The target was bifunctional 4-hydroxy-2-oxoglutarate aldolase/2-dehydro-3-deoxy-phosphogluconate aldolase: MLERHRAFAIIRTRDPELAVTCALTLVQAGVRVLEISLTTPDALEVIRTVTHEVGDDGGLGAGTVPDAAALHRAVEAGAAYAVTPALNPAVREAVRVGVPVVAGALTPTEVATAVDLGADAIKIFPASLGGPRYIRALTDPFPEVAFAPVGGVSLDSGRDYLDAGAVAVGLGSPLLADAAQGGDLDALAERAHKVLASVARS

The starting design was a 72-residue minibinder: MPNLELVSVTQIAAGRNYRIFRVYVRDFDRDGRIERFYYLLQVENGRFVEGEVRSPAVYRRAYELLFEYLER

The two are predicted to dock like this:
Amino acid sequence: MLERHRAFAIIRTRDPELAVTCALTLVQAGVRVLEISLTTPDALEVIRTVTHEVGDDGGLGAGTVPDAAALHRAVEAGAAYAVTPALNPAVREAVRVGVPVVAGALTPTEVATAVDLGADAIKIFPASLGGPRYIRALTDPFPEVAFAPVGGVSLDSGRDYLDAGAVAVGLGSPLLADAAQGGDLDALAERAHKVLASVARS
Amino acid sequence: MPNLELVSVTQIAAGRNYRIFRVYVRDFDRDGRIERFYYLLQVENGRFVEGEVRSPAVYRRAYELLFEYLER
Repeated sequence: MLERHRAFAIIRTRDPELAVTCALTLVQAGVRVLEISLTTPDALEVIRTVTHEVGDDGGLGAGTVPDAAALHRAVEAGAAYAVTPALNPAVREAVRVGVPVVAGALTPTEVATAVDLGADAIKIFPASLGGPRYIRALTDPFPEVAFAPVGGVSLDSGRDYLDAGAVAVGLGSPLLADAAQGGDLDALAERAHKVLASVARS
Repeated sequence: MPNLELVSVTQIAAGRNYRIFRVYVRDFDRDGRIERFYYLLQVENGRFVEGEVRSPAVYRRAYELLFEYLER
């Protein structure tokens, strides 16, 4: 899924209705992989709503999943996968019950721990701390790990991370921009088209 | 067929060729429970384009009520 689509949208808003409108707009623009941050008010209802519209196997996940209970609630709402901010109890629980999980990590020890836990992919956060060359460096000791850099990935820099060996890149505020506060949804769709074009294989 | 009443329709967002609606329905099969759904509808030549809405049945039925309401 991540490897095929190469980019995913991270939706975090202070207003659940804005999360819904952003998600629907991004799906209409062609974004197939999205996560709804559980820090968004009424995030479970947002997931429930967007899941119905996407109709896609595995494309909608829950982000910022803090623990096992939140994982289960997100899955019950329709999330197909979970993303954690760190190696917290949600990672082990997701593996135990067979829910795909993207585990948050930064350092080689954390990467190794996430692999040992059985995480399906590893979210390197914040990606901009080390940039694409850090992803390249991680691929030397971990050549079989699916890295998904997140945090400070711009509309223009996602390709550099993929060229460095990432399987996909996650974009939050650089993609959402002012749409997360009610800004122009046509502009959001244009940014999504730009991202999708830039990460497409040439 | 779910037994629904359309309670309200509000356009909450718009783009060049689409509109997003917040829809409330009353579900008489579930003791009059109020359900809230969101739909993005495409607009072509000044008219709403009827799309496919899959599941669950309540979501599809509420979409049908919305589309009929908008085409009045």

The site was largely helical. It combined the target's nonpolar Val20, Leu24 and Leu185 with polar Thr21, Thr25, Gln28, Thr49 and His52, and acidic Glu17, Glu53 and Asp186. The binder faced it with three strands, adjoining loops and a helix. All structures and binding outcomes here were computational predictions, and none was measured. Each variant was built on the incumbent, the best design up to that point.

## Variant 1: R36A/Y38E/L40F/P56I

On the binder's third strand, Arg36 had grazed target Glu45, Tyr38 had hydrogen-bonded to Glu17 and touched Val20 and Thr49, and Leu40 had lain against Leu24 and Gln28. In a binder loop, Pro56 had met target His52. The calculation strongly disfavored the variant. No reliable pose emerged, and although Glu38 might have repelled target Glu17, no single change could be blamed.

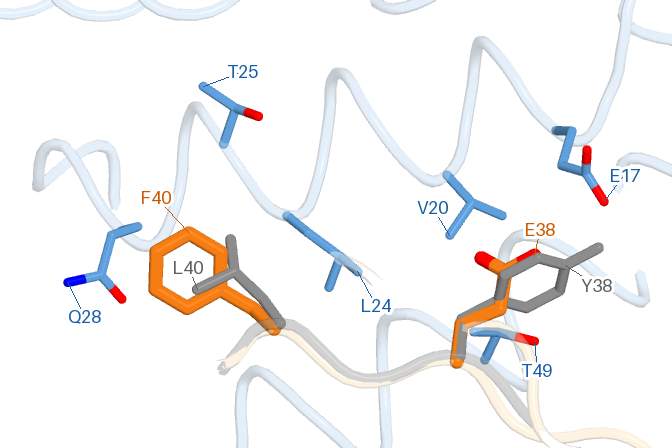
Y38E/L40F laid onto the earlier pose near target Glu17, Val20, Leu24 and Gln28, with old side chains gray, new ones orange and target residues blue. Throughout, dashed lines are the polar contacts of just the one model drawn; the text counts only contacts that most of the models share.

## Variant 2: Y18F

Tyr18, on the binder's second strand, had only brushed target Thr25, Leu185 and Asp186. Removing its hydroxyl was favored by the calculation, and the variant became the incumbent. Phe18 settled against Leu185, suggesting that a nonpolar ring better suited this aliphatic neighbor.

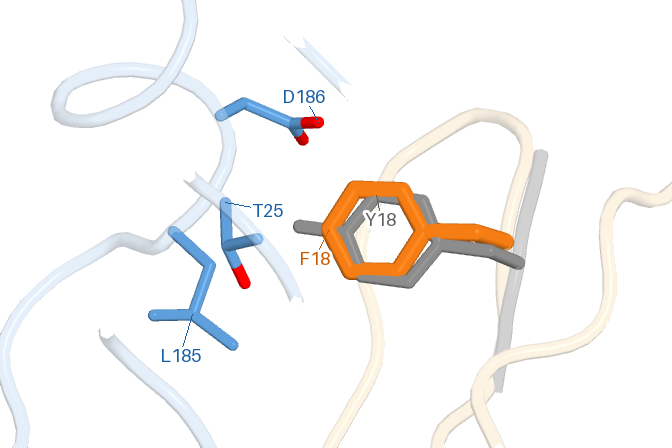
Y18F beside target Thr25, Leu185 and Asp186.

## Variant 3: A14I/G15H/R16H/P56H

The binder's first-strand Ala14 and Gly15 had skimmed target Leu185 and Asp186, respectively. In its loops, the Arg16 backbone had hydrogen-bonded to Asp186, and Pro56 had rested on His52. The combination was heavily disfavored. It could not be placed with confidence, perhaps because added bulk crowded the interface.

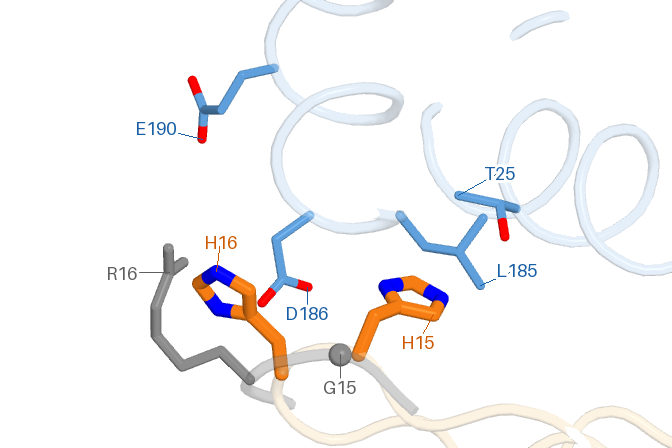
G15H/R16H with target Thr25, Leu185, Asp186 and Glu190.

## Variant 4: L40I

The binder's Leu40, which had packed against target Leu24 and Gln28, gave way to its isomer. This was strongly disfavored by the calculation. No dependable pose remained. Isoleucine is similarly hydrophobic but branches nearer the backbone, so shape probably mattered here.

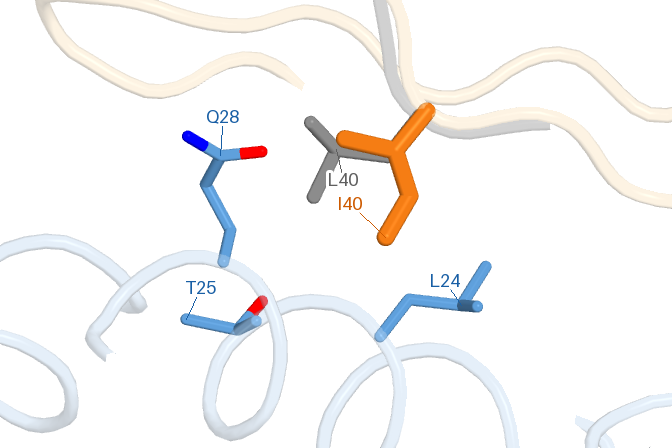
L40I laid onto the earlier pose beside target Leu24, Thr25 and Gln28.

## Variant 5: A14S/L40A/V43E/Y59V

In the binder, Ala14 had grazed target Leu185, Leu40 had met Leu24 and Gln28, and loop residue Val43 had lacked a steady partner. Its helical Tyr59 had touched His52 and Glu53, hydrogen-bonding to the latter. The calculation disfavored the set.

Ala40 kept Gln28 and added a backbone hydrogen bond to it but lost Leu24, while Val59 kept only His52. Ser14 and Glu43 behaved like their predecessors. Elsewhere, binder Phe18 gained target Thr25, but binder Ile12, Phe37 and Gln42 lost their packing against Glu17, His52 and Gln28, respectively. The smaller side chains may have loosened the fit.

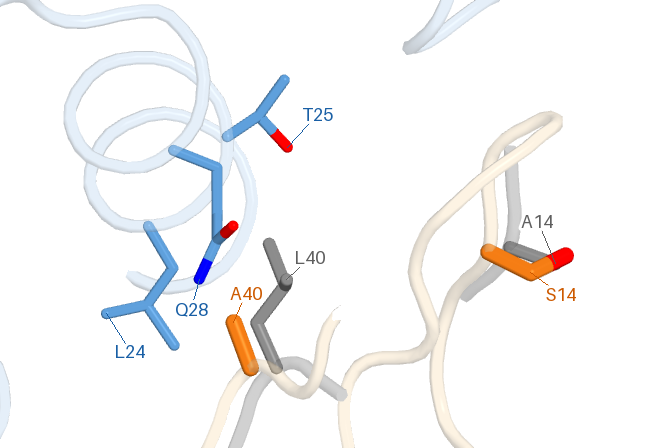
L40A/A14S with target Leu24, Thr25 and Gln28.

## Variant 6: G15A

A methyl group was added at binder Gly15, which had lightly contacted target Asp186. The calculation was essentially indifferent, and the incumbent stayed. Ala15 brushed Leu185 and Asp186, and binder Phe18 gained target Thr25, apparently too little to matter.

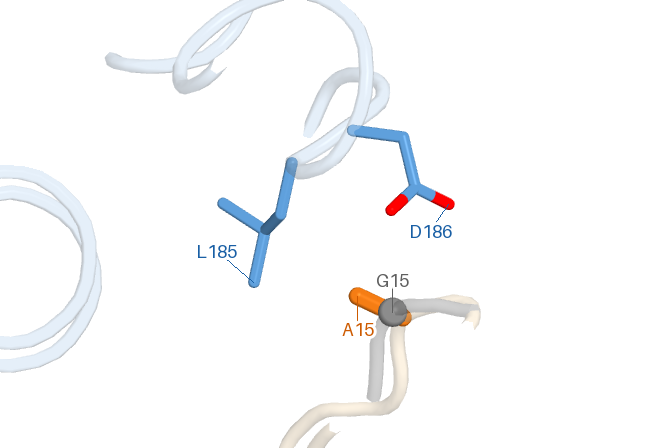
G15A beside target Leu185 and Asp186.

## Variant 7: A13Q/R16Y/R22P/R36L

The binder's first-strand Ala13 had skimmed target Thr21 and Leu185, and its Arg16 backbone had bonded to Asp186. Its second-strand Arg22 and third-strand Arg36 had formed salt bridges with Glu17 and Glu45, respectively. Together the changes were sharply disfavored, and no credible pose was found. Removing three positive charges near acidic residues was a plausible cause, as was putting proline, which lacks a backbone NH, into a strand.

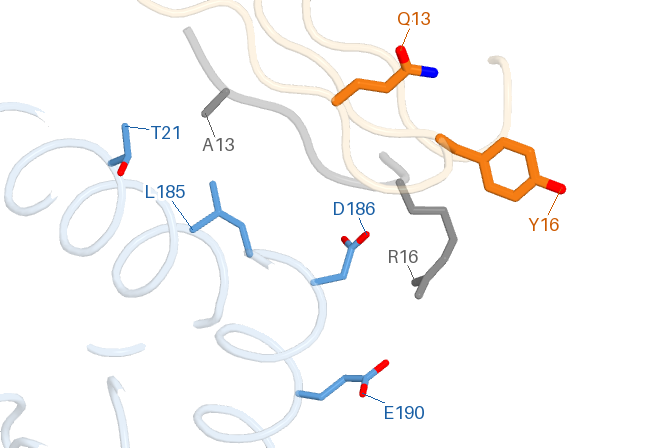
R16Y/A13Q laid onto the earlier pose near target Thr21, Leu185, Asp186 and Glu190.

## Variant 8: Y59S

Binder Tyr59 had leaned on target His52 and Glu53 and hydrogen-bonded to Glu53. Serine in its place was disfavored by the calculation. It scarcely reached either residue, probably being too short to supply the packing or the bond.

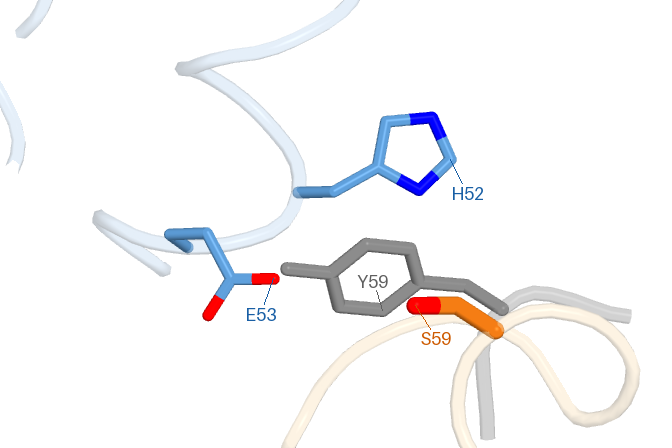
Y59S beside target His52 and Glu53.

## Variant 9: L40E

Glutamate replaced binder Leu40, the partner of target Leu24 and Gln28. The calculation disfavored it by a wide margin. Glu40 still packed against both, so the penalty likely came from holding a carboxylate against nonpolar Leu24, partly away from water.

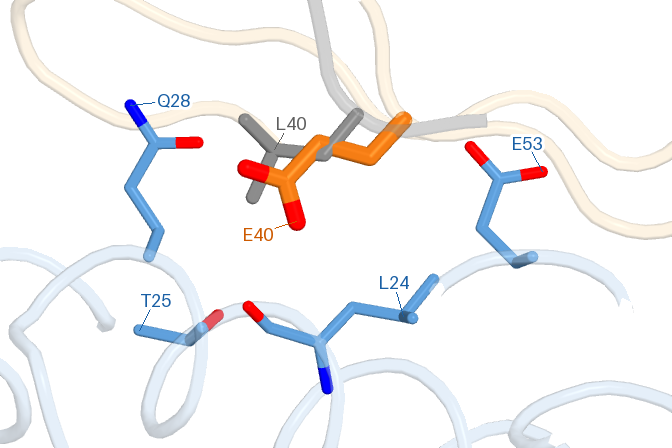
L40E with target Leu24, Thr25, Gln28 and Glu53.

## Variant 10: Y59F

This change removed the hydroxyl from binder Tyr59, which had touched target His52 and bonded to Glu53. It was strongly disfavored, and the binder could not be reliably positioned. Losing the hydrogen bond may have contributed, but the contacts did not explain why phenylalanine fared worse than serine.

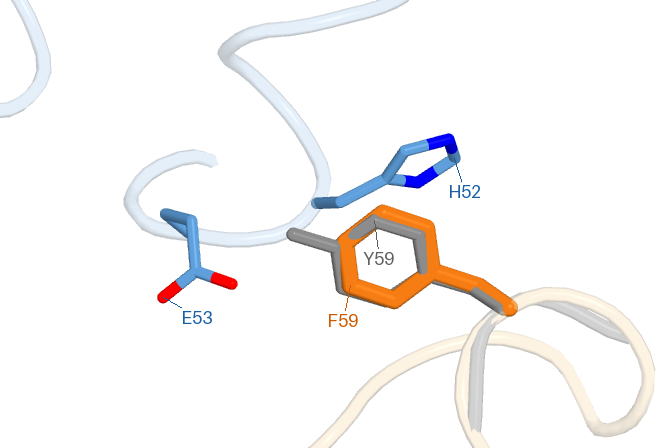
Y59F laid onto the earlier pose beside target His52 and Glu53.

## Variant 11: G15A/Y24D/Q42V/F48Y

The binder's Gly15 had grazed target Asp186, and its third-strand Gln42 had packed against Gln28. Its second-strand Tyr24 and loop residue Phe48 had made no lasting target contact. The calculation favored this variant, and all four changes joined Y18F in the incumbent.

Ala15 brushed Leu185 and Asp186, Val42 only just reached Gln28, and Asp24 and Tyr48 found no steady partner. Binder Phe18 gained target Thr25, while binder Ile12 lost Thr21. Since G15A alone had been neutral, the benefit presumably involved the other changes, though the contacts did not show how.

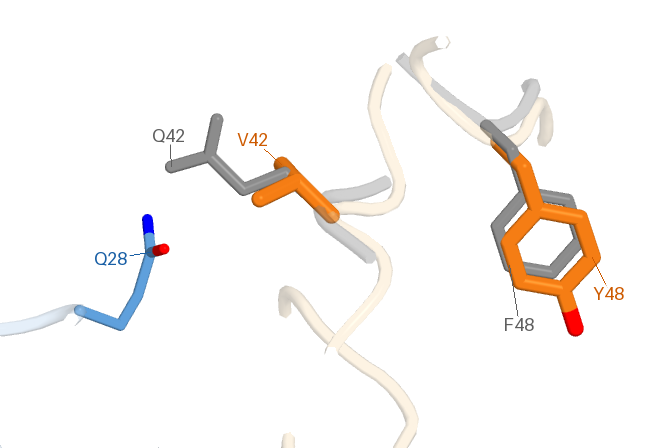
Q42V/F48Y with target Gln28.

## Variant 12: M1P

The binder's terminal Met1 had held no steady contact with the target. Proline there was heavily disfavored by the calculation. No trustworthy pose resulted, and the contacts offered no explanation.

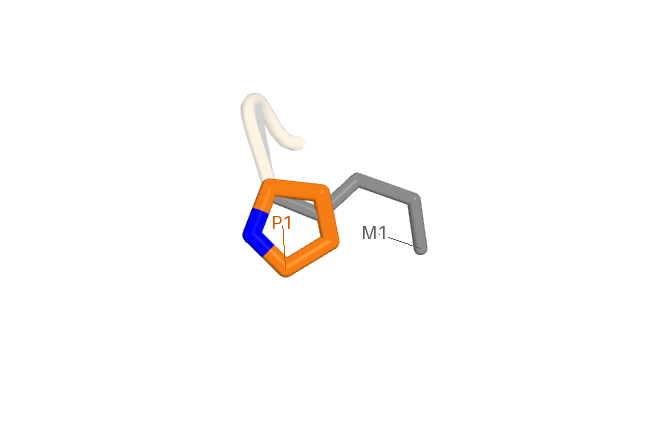
M1P laid onto the earlier pose, with no target residue close enough to draw.

## Variant 13: F18H/Y38Q/L40S/Y59E

Binder Phe18 had covered target Thr25 and Leu185, and binder Leu40 had met Leu24 and Gln28. The binder's Tyr38 and Tyr59 had combined packing with hydrogen bonds to Glu17 and Glu53, respectively. The calculation strongly disfavored these polar replacements. The pose became uncertain, plausibly because so much nonpolar surface disappeared at once.

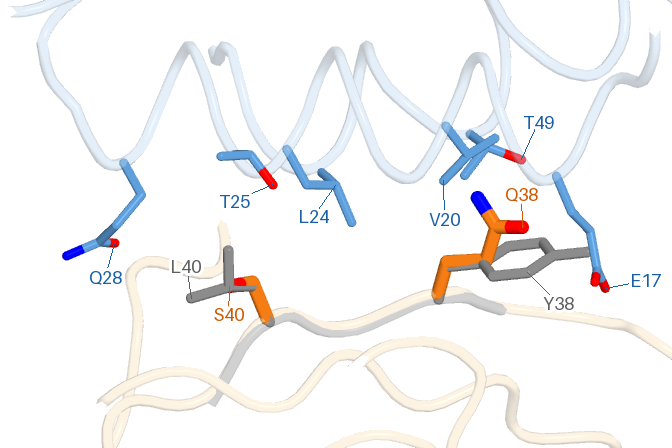
Y38Q/L40S laid onto the earlier pose near target Glu17, Val20, Leu24, Gln28 and Thr49.

## Variant 14: P56I

The binder's loop residue Pro56 had rested against target His52. Isoleucine proved sharply disfavored. The binder shifted, leaving Ile56 without a steady target contact, and the larger, branched side chain may have fitted this loop poorly.

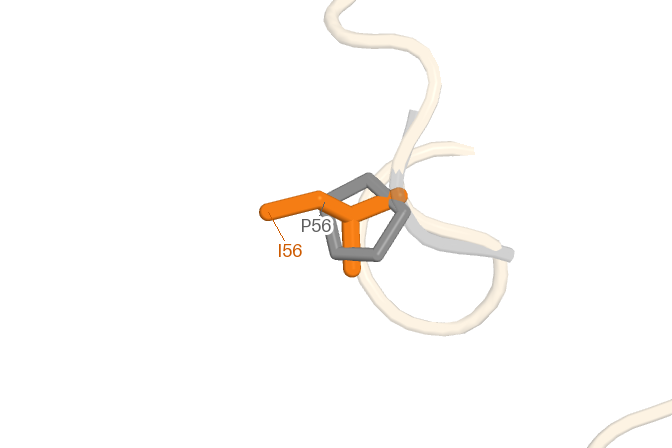
P56I with the old binder laid onto the new pose and no target residue close enough to draw.

## Variant 15: P56S

Serine replaced the same proline opposite target His52. The calculation showed no clear preference, so Pro56 was retained. Ser56 only grazed His52, but neighboring binder Ser55 now packed against that histidine and hydrogen-bonded to it, which probably compensated.

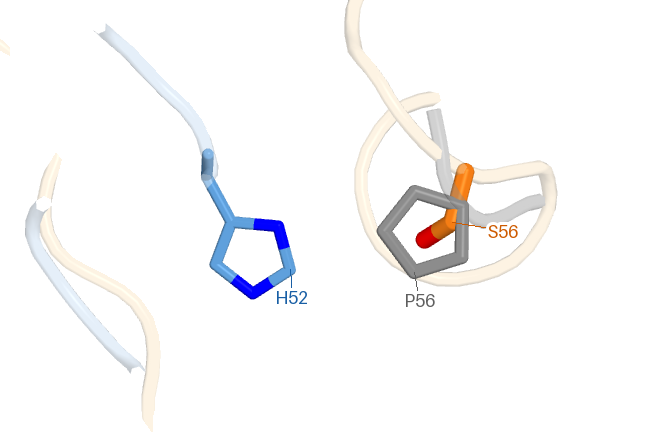
P56S beside target His52.

## Variant 16: F18Y/R22E/Y39I/L40S

In the binder, Phe18 had contacted target Thr25 and Leu185, and Arg22 had paired with Glu17. On its third strand, Tyr39 had brushed Leu24 and Glu53, and Leu40 had met Leu24 and Gln28. The variant was strongly disfavored by the calculation. It yielded no reliable pose. Charge reversal opposite Glu17, loss of leucine packing and the restored hydroxyl at position 18 could each have contributed.

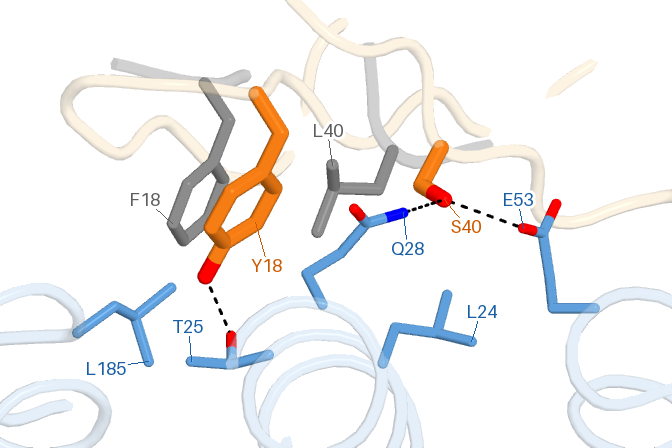
L40S/F18Y with target Leu24, Thr25, Gln28, Glu53 and Leu185.

## The resulting design and its site

The best design overall was variant 11, carrying G15A/Y18F/Y24D/Q42V/F48Y. The calculation strongly favored it over the start and modelled its interface with confidence.

Its sequence was: MPNLELVSVTQIAAARNFRIFRVDVRDFDRDGRIERFYYLLVVENGRYVEGEVRSPAVYRRAYELLFEYLER

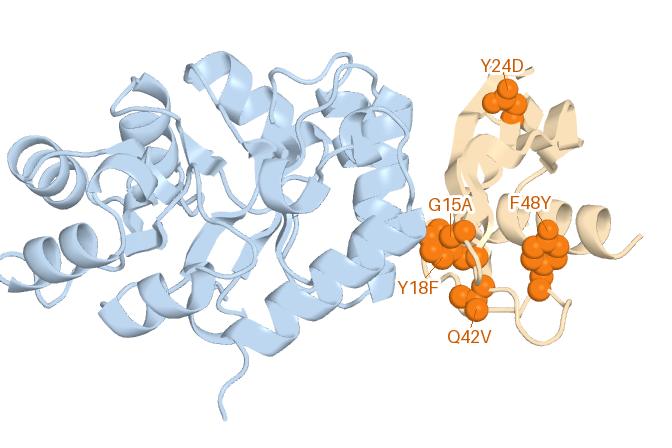
The whole final complex, with the target pale blue, the binder pale orange and side chains differing from the start as orange spheres.

The predictions favored a binder with well-fitted nonpolar side chains on its strands: phenylalanine at 18 against target Thr25 and Leu185, and leucine at 40 against Leu24 and Gln28. Binder Ile12, Ile20 and Phe37 added packing but were never varied.

Toward the target's acids, the preferred design presented Tyr59 to Glu53, Arg22 and Tyr38 to Glu17, and the Arg16 backbone to Asp186. Single changes supported keeping both the ring and the hydroxyl of Tyr59, whereas the other three were altered only in combinations. Opposite target His52, binder position 56 accepted a compact proline or serine.

The predictions argued against isoleucine or glutamate at binder position 40, isoleucine at 56, serine or phenylalanine at 59 and, for unexplained reasons, proline at 1. They also disfavored every variant that replaced several of the main contact residues together.